The target is a DUF493 domain-containing protein from Bacteria, and the binder is an 86-residue minibinder.

Target sequence: MLLYGGASVNVKNGNQKVCIDYPCRWCYKVIGSDEAKMRAVIAKATAGAGDVTASRSSATGKYASLDVVVKVEDEQRRLAIYEALRKDPSVKMVL
Starting binder sequence: QEEEEEEEDILEEEIEQLKISKDDLLEVLKKVFSQLFPDLSDDDKKDFIKDVLEHFKKVMKQGNGSPGGIIYVLAILRRFIKSNLN

Predicted structure:
Amino acid sequence: MLLYGGASVNVKNGNQKVCIDYPCRWCYKVIGSDEAKMRAVIAKATAGAGDVTASRSSATGKYASLDVVVKVEDEQRRLAIYEALRKDPSVKMVL
Amino acid sequence: QEEEEEEEDILEEEIEQLKISKDDLLEVLKKVFSQLFPDLSDDDKKDFIKDVLEHFKKVMKQGNGSPGGIIYVLAILRRFIKSNLN
Repeated sequence: MLLYGGASVNVKNGNQKVCIDYPCRWCYKVIGSDEAKMRAVIAKATAGAGDVTASRSSATGKYASLDVVVKVEDEQRRLAIYEALRKDPSVKMVL
Repeated sequence: QEEEEEEEDILEEEIEQLKISKDDLLEVLKKVFSQLFPDLSDDDKKDFIKDVLEHFKKVMKQGNGSPGGIIYVLAILRRFIKSNLN
């Protein structure tokens, strides 16, 4: 079992004082080992609606950090995007 | 020292709600990066960790006046802690 069990976020609406006001523009941090594949996964997960910005790259260029800003209509959509990003092998970390 | 210190103080307060220190979070991130990215140089590792910490600050700011951003960061931190404690 990997110590990194996936960066999945399970935010449940079990606390009535805590909620995100939807719709909103949400920001994900995606870190992985193939920027071209990561960008393709992001495009698929966001249906092409995500604004993707490069943030960091390793000295060899093997690893990259991308910021993804996308409008999400509700919690189910936000979590669905998160799960889709997390599951792809090119993505090592989603925050 | 004013804005950066205030932002770190706000994040530090939220980390304390998770009963972890800033140093513990940094140690967890170093372990996670070493395992996920074993061929990442020490300098690159520090840079990517800084990138992650800045992201957490940004998400916290986006939740200003809304608790959703705070809950998102806390859920991510709890996931990291559980993955590295188990």

Everything reported here, structures and outcomes alike, is computed; none of it is measured in an assay.

The first mutant carries methionine in place of Leu36, in the binder's helix 2. It is predicted to bind about as well as the template, the best design so far, which stays unchanged. Leu36 makes only slight contact with the target's Lys92 and Met93, while Met36 rests more firmly against both. Leucine and methionine are both nonpolar and similar in size, which may be why little changes.

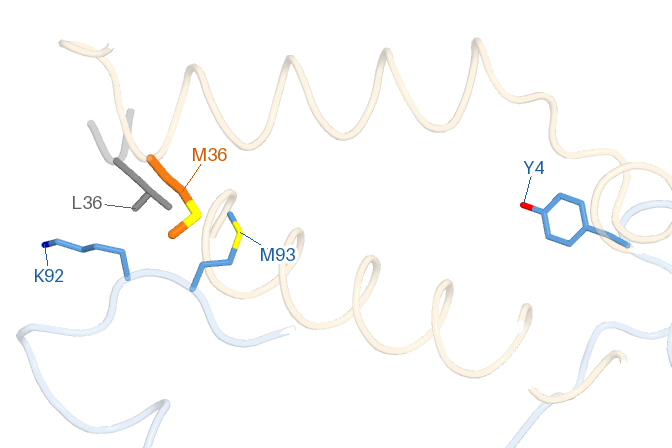
Methionine (orange) in place of Leu36 (gray), with the target's Tyr4, Lys92 and Met93 in blue. Only one of the repeated predictions is pictured each time, with dashes for its possible hydrogen bonds; the description keeps to bonds found in a majority of the models.

Another edit in helix 2 puts asparagine in place of Phe33. This mutant is a far poorer predicted binder, so the template stays. Phe33 lies against the target's Ile31 and Met93, and Asn33 holds no steady contact with the target. The binder also shifts, and its Asp39 loses a salt bridge with the target's Lys62 and its contacts with Tyr63. A likely reason is that a small, polar side chain is a poor partner for two nonpolar ones.

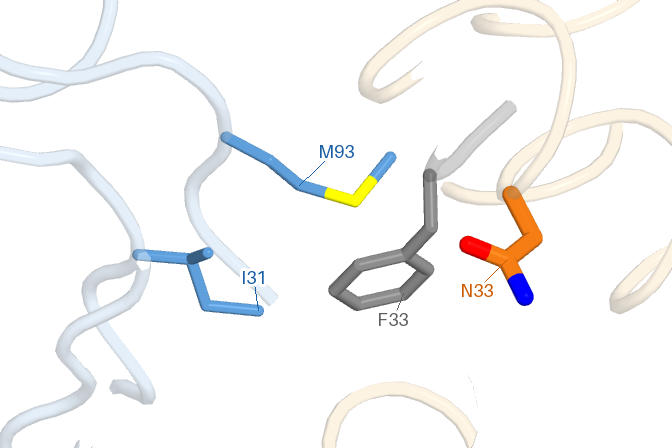
Asparagine in place of Phe33, near the target's Ile31 and Met93.

In helix 3, tryptophan takes the place of Phe48. The edit is computed to be neutral, and the template is kept. Phe48 touches the target's Ile31, Arg56, Ser57, Ser58, Tyr63, Ala64 and Ser65, and Trp48 touches the same seven. Both side chains are large and aromatic, so one probably stands in for the other.

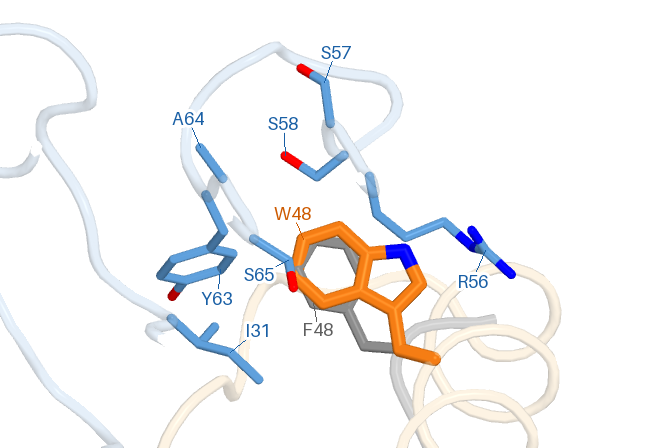
Tryptophan in place of Phe48, among the target's Ile31, Arg56, Ser57, Ser58, Tyr63, Ala64 and Ser65.

Close to the end of helix 4, tyrosine replaces Asn84. Predicted binding is essentially unchanged, and the template stands. Neither side chain has a steady contact with the target, so this position probably has little direct say in binding.

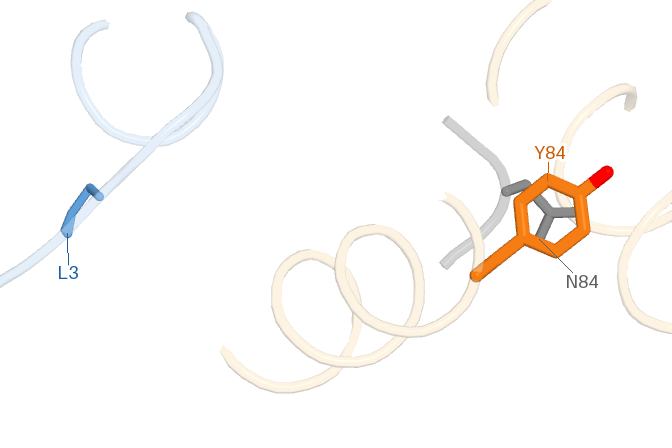
Tyrosine in place of Asn84, with the target's Leu3 the only residue close enough to show.

Threonine in place of Val59, in helix 3, is the edit in this mutant. It is expected to leave affinity about where it was, and the template is not replaced. Val59 sits against the target's Trp26, and Thr59 does the same. The two side chains are nearly equal in size, so the contact likely survives the added hydroxyl.

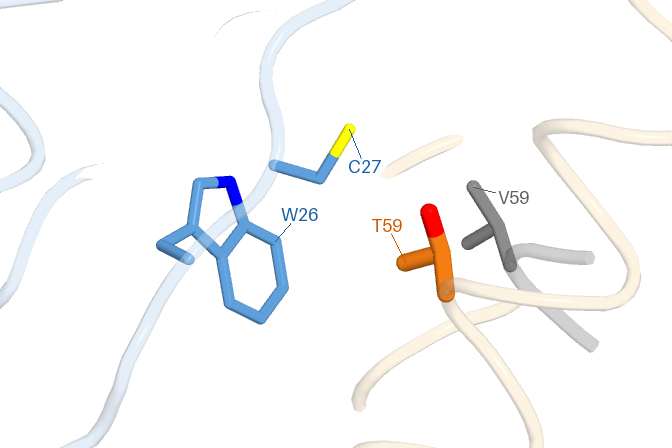
Threonine in place of Val59, beside the target's Trp26 and Cys27.

In helix 1, lysine takes the place of Gln17. The edit is predicted to improve binding, and this mutant becomes the new template. Neither Gln17 nor Lys17 touches the target. Elsewhere the binder's Leu36 gains contacts with the target's Leu2 and Met93, and Ile71 gains one with Val9, while Phe80 loses Met93. The contacts do not show how a residue away from the interface would bring this about.

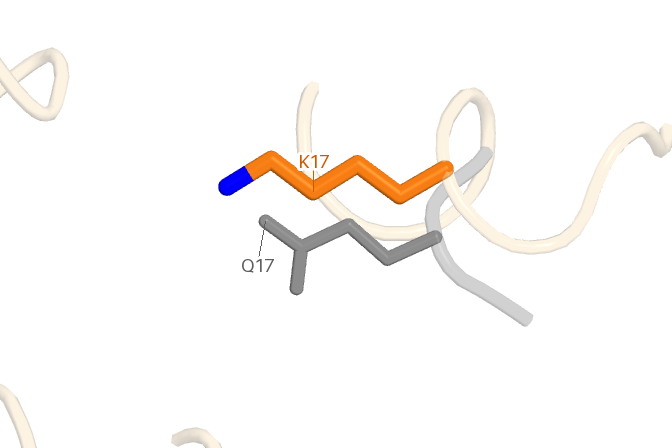
Lysine in place of Gln17, with no target residue close enough to show.

Two edits come together here: isoleucine in place of Val52 in helix 3, and histidine in place of Gln62 in the loop that follows. The pair is computed to be unfavorable, and the template stays. Ile52 keeps the contact with the target's Leu95 and adds Ile31. Gln62 hydrogen-bonds to the backbone of the target's Arg25, whereas His62 has no steady contact. That lost hydrogen bond may matter, but the two edits were not separated.

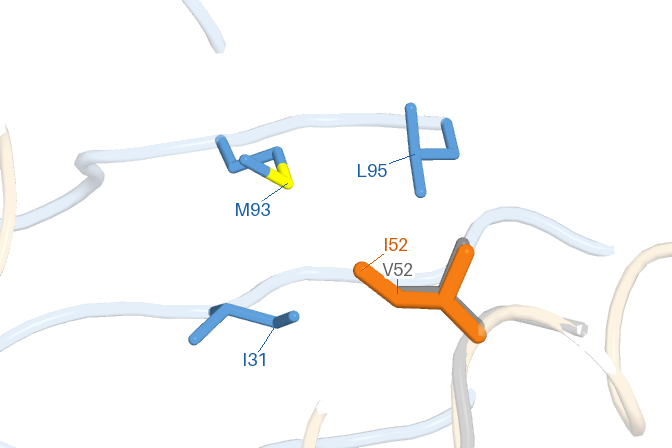
Isoleucine in place of Val52, with the target's Ile31, Met93 and Leu95.

Serine in place of Phe80, in helix 4, is a single edit. The mutant is a poorer predicted binder, and the template is retained. Phe80 rests on the target's Tyr4, and Ser80 reaches nothing steadily. Serine is small and polar, so it probably cannot replace the contact between two aromatic rings.

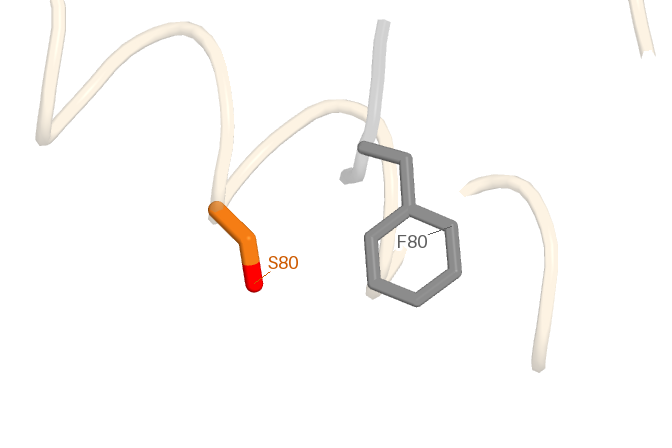
Serine in place of Phe80, with the old binder laid onto the new pose and no target residue close enough to show.

The same serine in place of Phe80 is now joined by phenylalanine in place of His55, in helix 3. The double mutant is expected to reduce affinity, so the template holds. His55 touches the target's Cys27, Tyr28, Lys29 and Leu95 and hydrogen-bonds to the backbone of Leu95. Phe55 touches Tyr4, Gly5, Lys29 and Leu95, without that bond. Ser80 now hydrogen-bonds to the backbone of the target's Val94. Since the serine edit is unfavorable by itself, this result says little about Phe55.

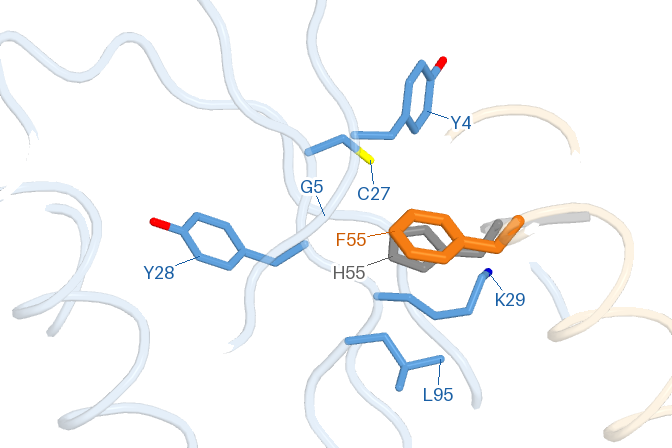
Phenylalanine in place of His55, with the target's Tyr4, Gly5, Cys27, Tyr28, Lys29 and Leu95.

Back in helix 2, arginine goes in place of Leu36. The edit is predicted to impair binding, and the template remains. Leu36 lies against the target's Leu2 and Met93. Arg36 gives up both and hydrogen-bonds to the backbone of Lys92. A charged side chain probably suits these nonpolar neighbors less well than leucine does.

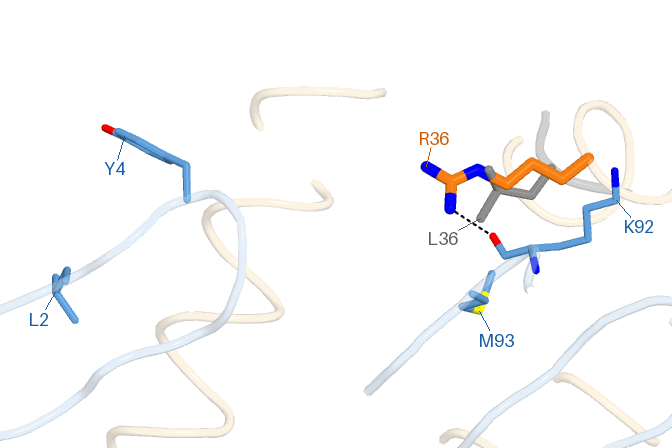
Arginine in place of Leu36, with the target's Leu2, Tyr4, Lys92 and Met93.

Lysine in place of Phe33 is the edit in this helix 2 mutant. It is computed to be strongly unfavorable, and the template is kept. As with asparagine at this position, the contacts with the target's Ile31 and Met93 vanish, and the binder's Asp39 loses its salt bridge with Lys62. Lysine's positive charge likely has no suitable partner beside two nonpolar side chains.

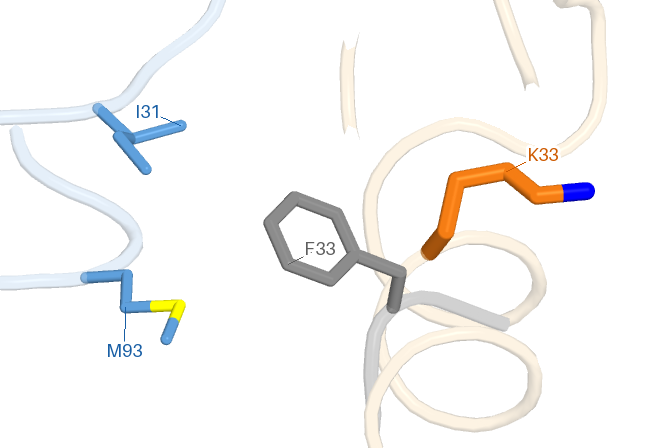
Lysine in place of Phe33, near the target's Ile31 and Met93.

In the loop after helix 2, serine replaces Asp39. This mutant is a poorer predicted binder, and the template does not change. Asp39 forms a salt bridge with the target's Lys62 and hydrogen-bonds to Tyr63. Ser39 keeps contact with Tyr63 and a hydrogen bond to Lys62, but serine has no charge to offer the lysine, which is a plausible reason for the drop.

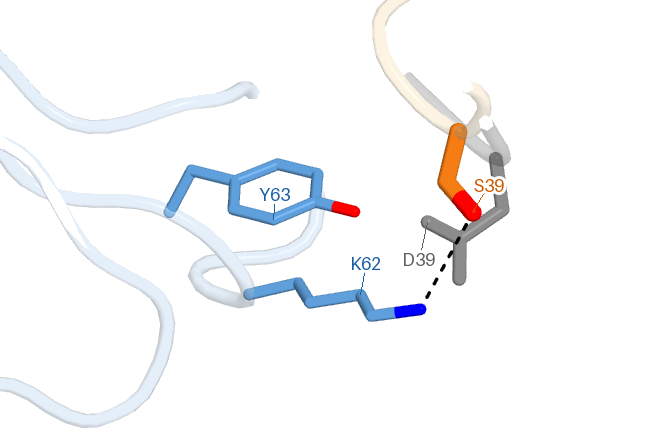
Serine in place of Asp39, with the target's Lys62 and Tyr63.

Helix 4 receives isoleucine in place of Arg79. The edit is expected to reduce affinity, and the template stays. Arg79 lies along the target's Tyr4 and Ala7, and Ile79 has no steady contact with either. The shorter side chain probably falls short of them. The binder's Phe80 also moves from Tyr4 to Met93.

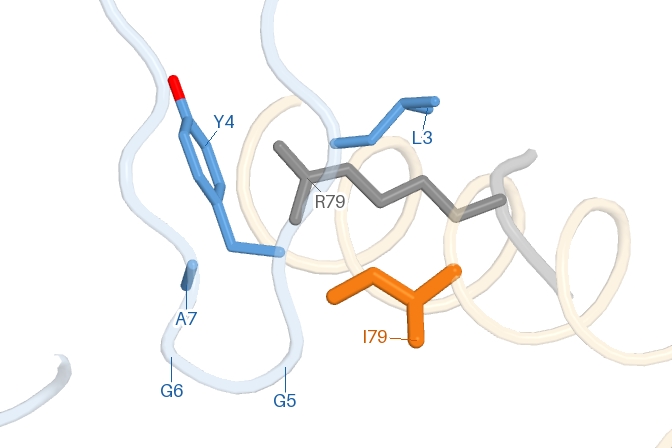
Isoleucine in place of Arg79, near the target's Leu3, Tyr4, Gly5, Gly6 and Ala7.

This mutant pairs phenylalanine in place of His55 with phenylalanine in place of Tyr72, in helices 3 and 4. Together they are predicted to impair binding, and the template is unchanged. Phe55 again lacks the hydrogen bond to the backbone of the target's Leu95. Tyr72 touches Ala7, Val9, Trp26, Arg78 and Leu95, while Phe72 touches Tyr4, Gly5, Val9, Val11 and Trp26. Neither edit can be singled out as the cause.

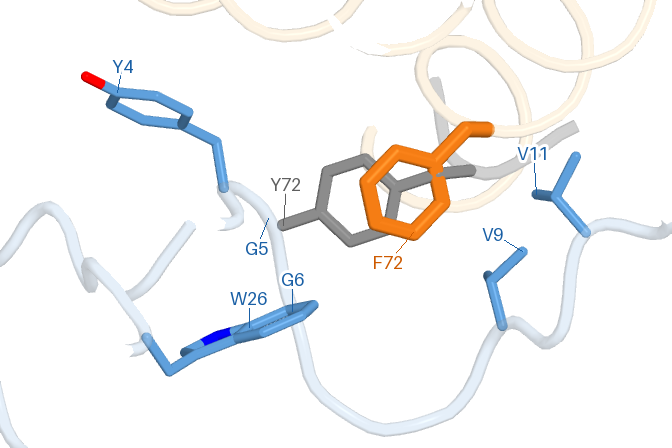
Phenylalanine in place of Tyr72, with the old binder laid onto the new pose and the target's Tyr4, Gly5, Gly6, Val9, Val11 and Trp26.

Phenylalanine in place of Tyr72 returns, this time with glutamine in place of Val59. The pair is computed to be unfavorable, so the template stands. Gln59 trades Val59's contact with the target's Trp26 for a hydrogen bond to the backbone of Cys27. Phe72 keeps Trp26 and Arg78, gains Val18 and Ile20, and loses Ala7, Val9 and Leu95. Glutamine's polarity may suit Trp26 poorly, though the blame cannot be divided between the edits.

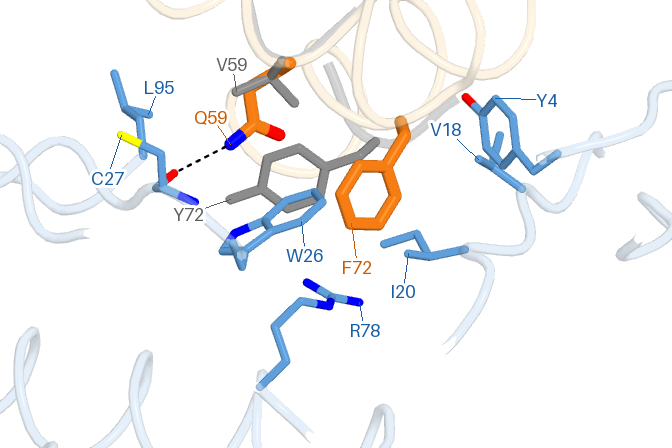
Phenylalanine in place of Tyr72 and glutamine in place of Val59, with the target's Tyr4, Val18, Ile20, Trp26, Cys27, Arg78 and Leu95.

Serine in place of Ile15, in helix 1, is combined with phenylalanine in place of His55. The result is a poorer predicted binder, and the template is kept. Position 15 has no steady contact before or after. Phe55 touches the target's Tyr4, Cys27, Lys29 and Leu95, once more without the hydrogen bond to the backbone of Leu95. That loss may contribute, but the mutant does not isolate it.

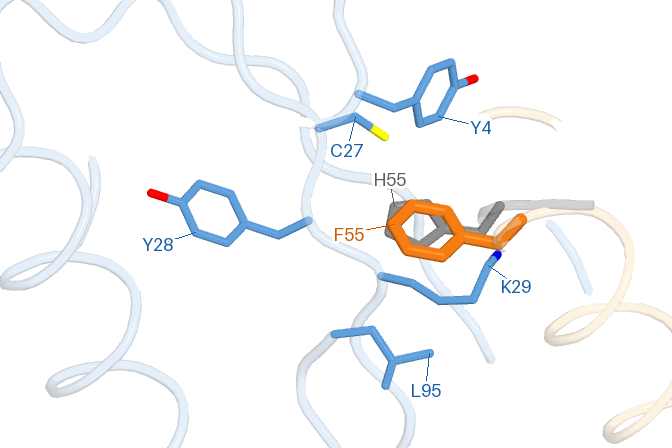
Phenylalanine in place of His55, with the target's Tyr4, Cys27, Tyr28, Lys29 and Leu95.

Helix 1 takes two edits at once: leucine in place of Glu14 and serine in place of Ile15. The pair is expected to enhance affinity, and this mutant becomes the new template. None of the four side chains, old or new, touches the target. The binder's Leu36 even loses the target's Leu2, and Tyr72 loses Ala7, so the contacts leave the gain unexplained.

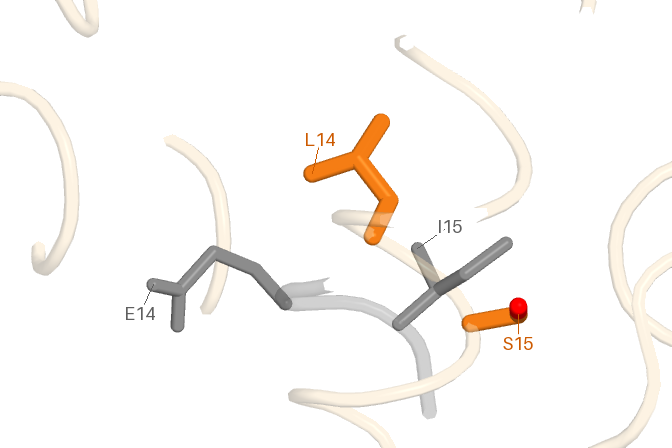
Leucine in place of Glu14 and serine in place of Ile15, with the old binder laid onto the new pose and no target residue close enough to show.

In helix 4, leucine takes the place of Tyr72. The edit is predicted to impair binding, and the template stays as it is. Tyr72 touches the target's Val9, Trp26 and Leu95, while Leu72 keeps only Trp26. Leucine is smaller and not aromatic, so it probably covers less of this patch.

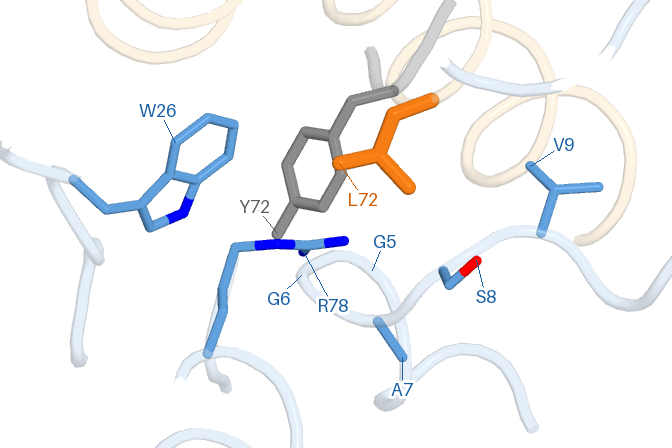
Leucine in place of Tyr72, with the target's Gly5, Gly6, Ala7, Ser8, Val9, Trp26 and Arg78.

The best design overall is therefore the starting binder with lysine in place of Gln17, leucine in place of Glu14 and serine in place of Ile15. It is predicted to bind far better than the start.

Final binder sequence: QEEEEEEEDILEELSEKLKISKDDLLEVLKKVFSQLFPDLSDDDKKDFIKDVLEHFKKVMKQGNGSPGGIIYVLAILRRFIKSNLN

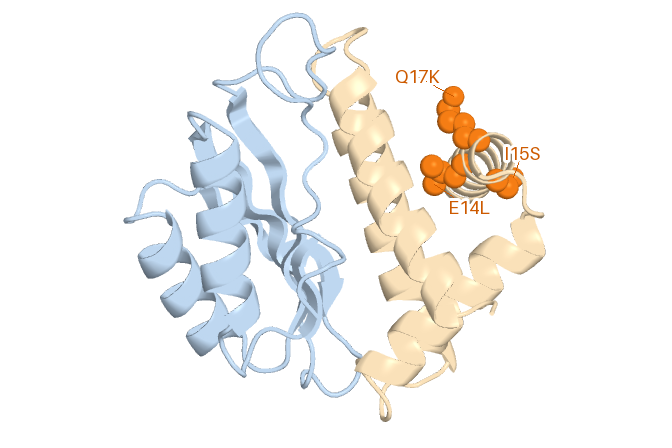
The whole final complex, with the target in pale blue, the binder in pale orange and the side chains that differ from the start as orange spheres.

For this target, the predictions favor a binder that sets nonpolar and aromatic side chains against its nonpolar patches and acids against its basic residues. Phe33 is the clearest case: facing the target's Ile31 and Met93, it gives way to neither asparagine nor lysine without a large predicted loss. Position 36 should stay nonpolar, since methionine is tolerated and arginine is not. Position 48 wants a large aromatic side chain, and phenylalanine and tryptophan serve equally well.

Asp39 is favored over serine opposite Lys62. Asp47, Asp51 and Glu54 form salt bridges with the target's Arg56, and Asp51 also with Lys29; they were never varied, but their charges fit.

On helix 4, the predictions favor keeping Tyr72, Arg79 and Phe80 around the target's Tyr4, Val9 and Trp26. Leucine at 72, isoleucine at 79 and serine at 80 are each unfavorable alone. Position 59 accepts valine or threonine against Trp26. Doubt remains over glutamine there, phenylalanine at 55 or 72, and the edits at 52 and 62, which were tried only in combinations.

The predicted gains all come from helix 1, at positions without target contact. Lysine at 17 helps by itself, whereas leucine at 14 and serine at 15 helped as a pair, so neither can claim the credit. What to avoid is clearer: polar or charged side chains where Phe33 and Leu36 meet nonpolar residues, and small ones where Phe80 meets Tyr4.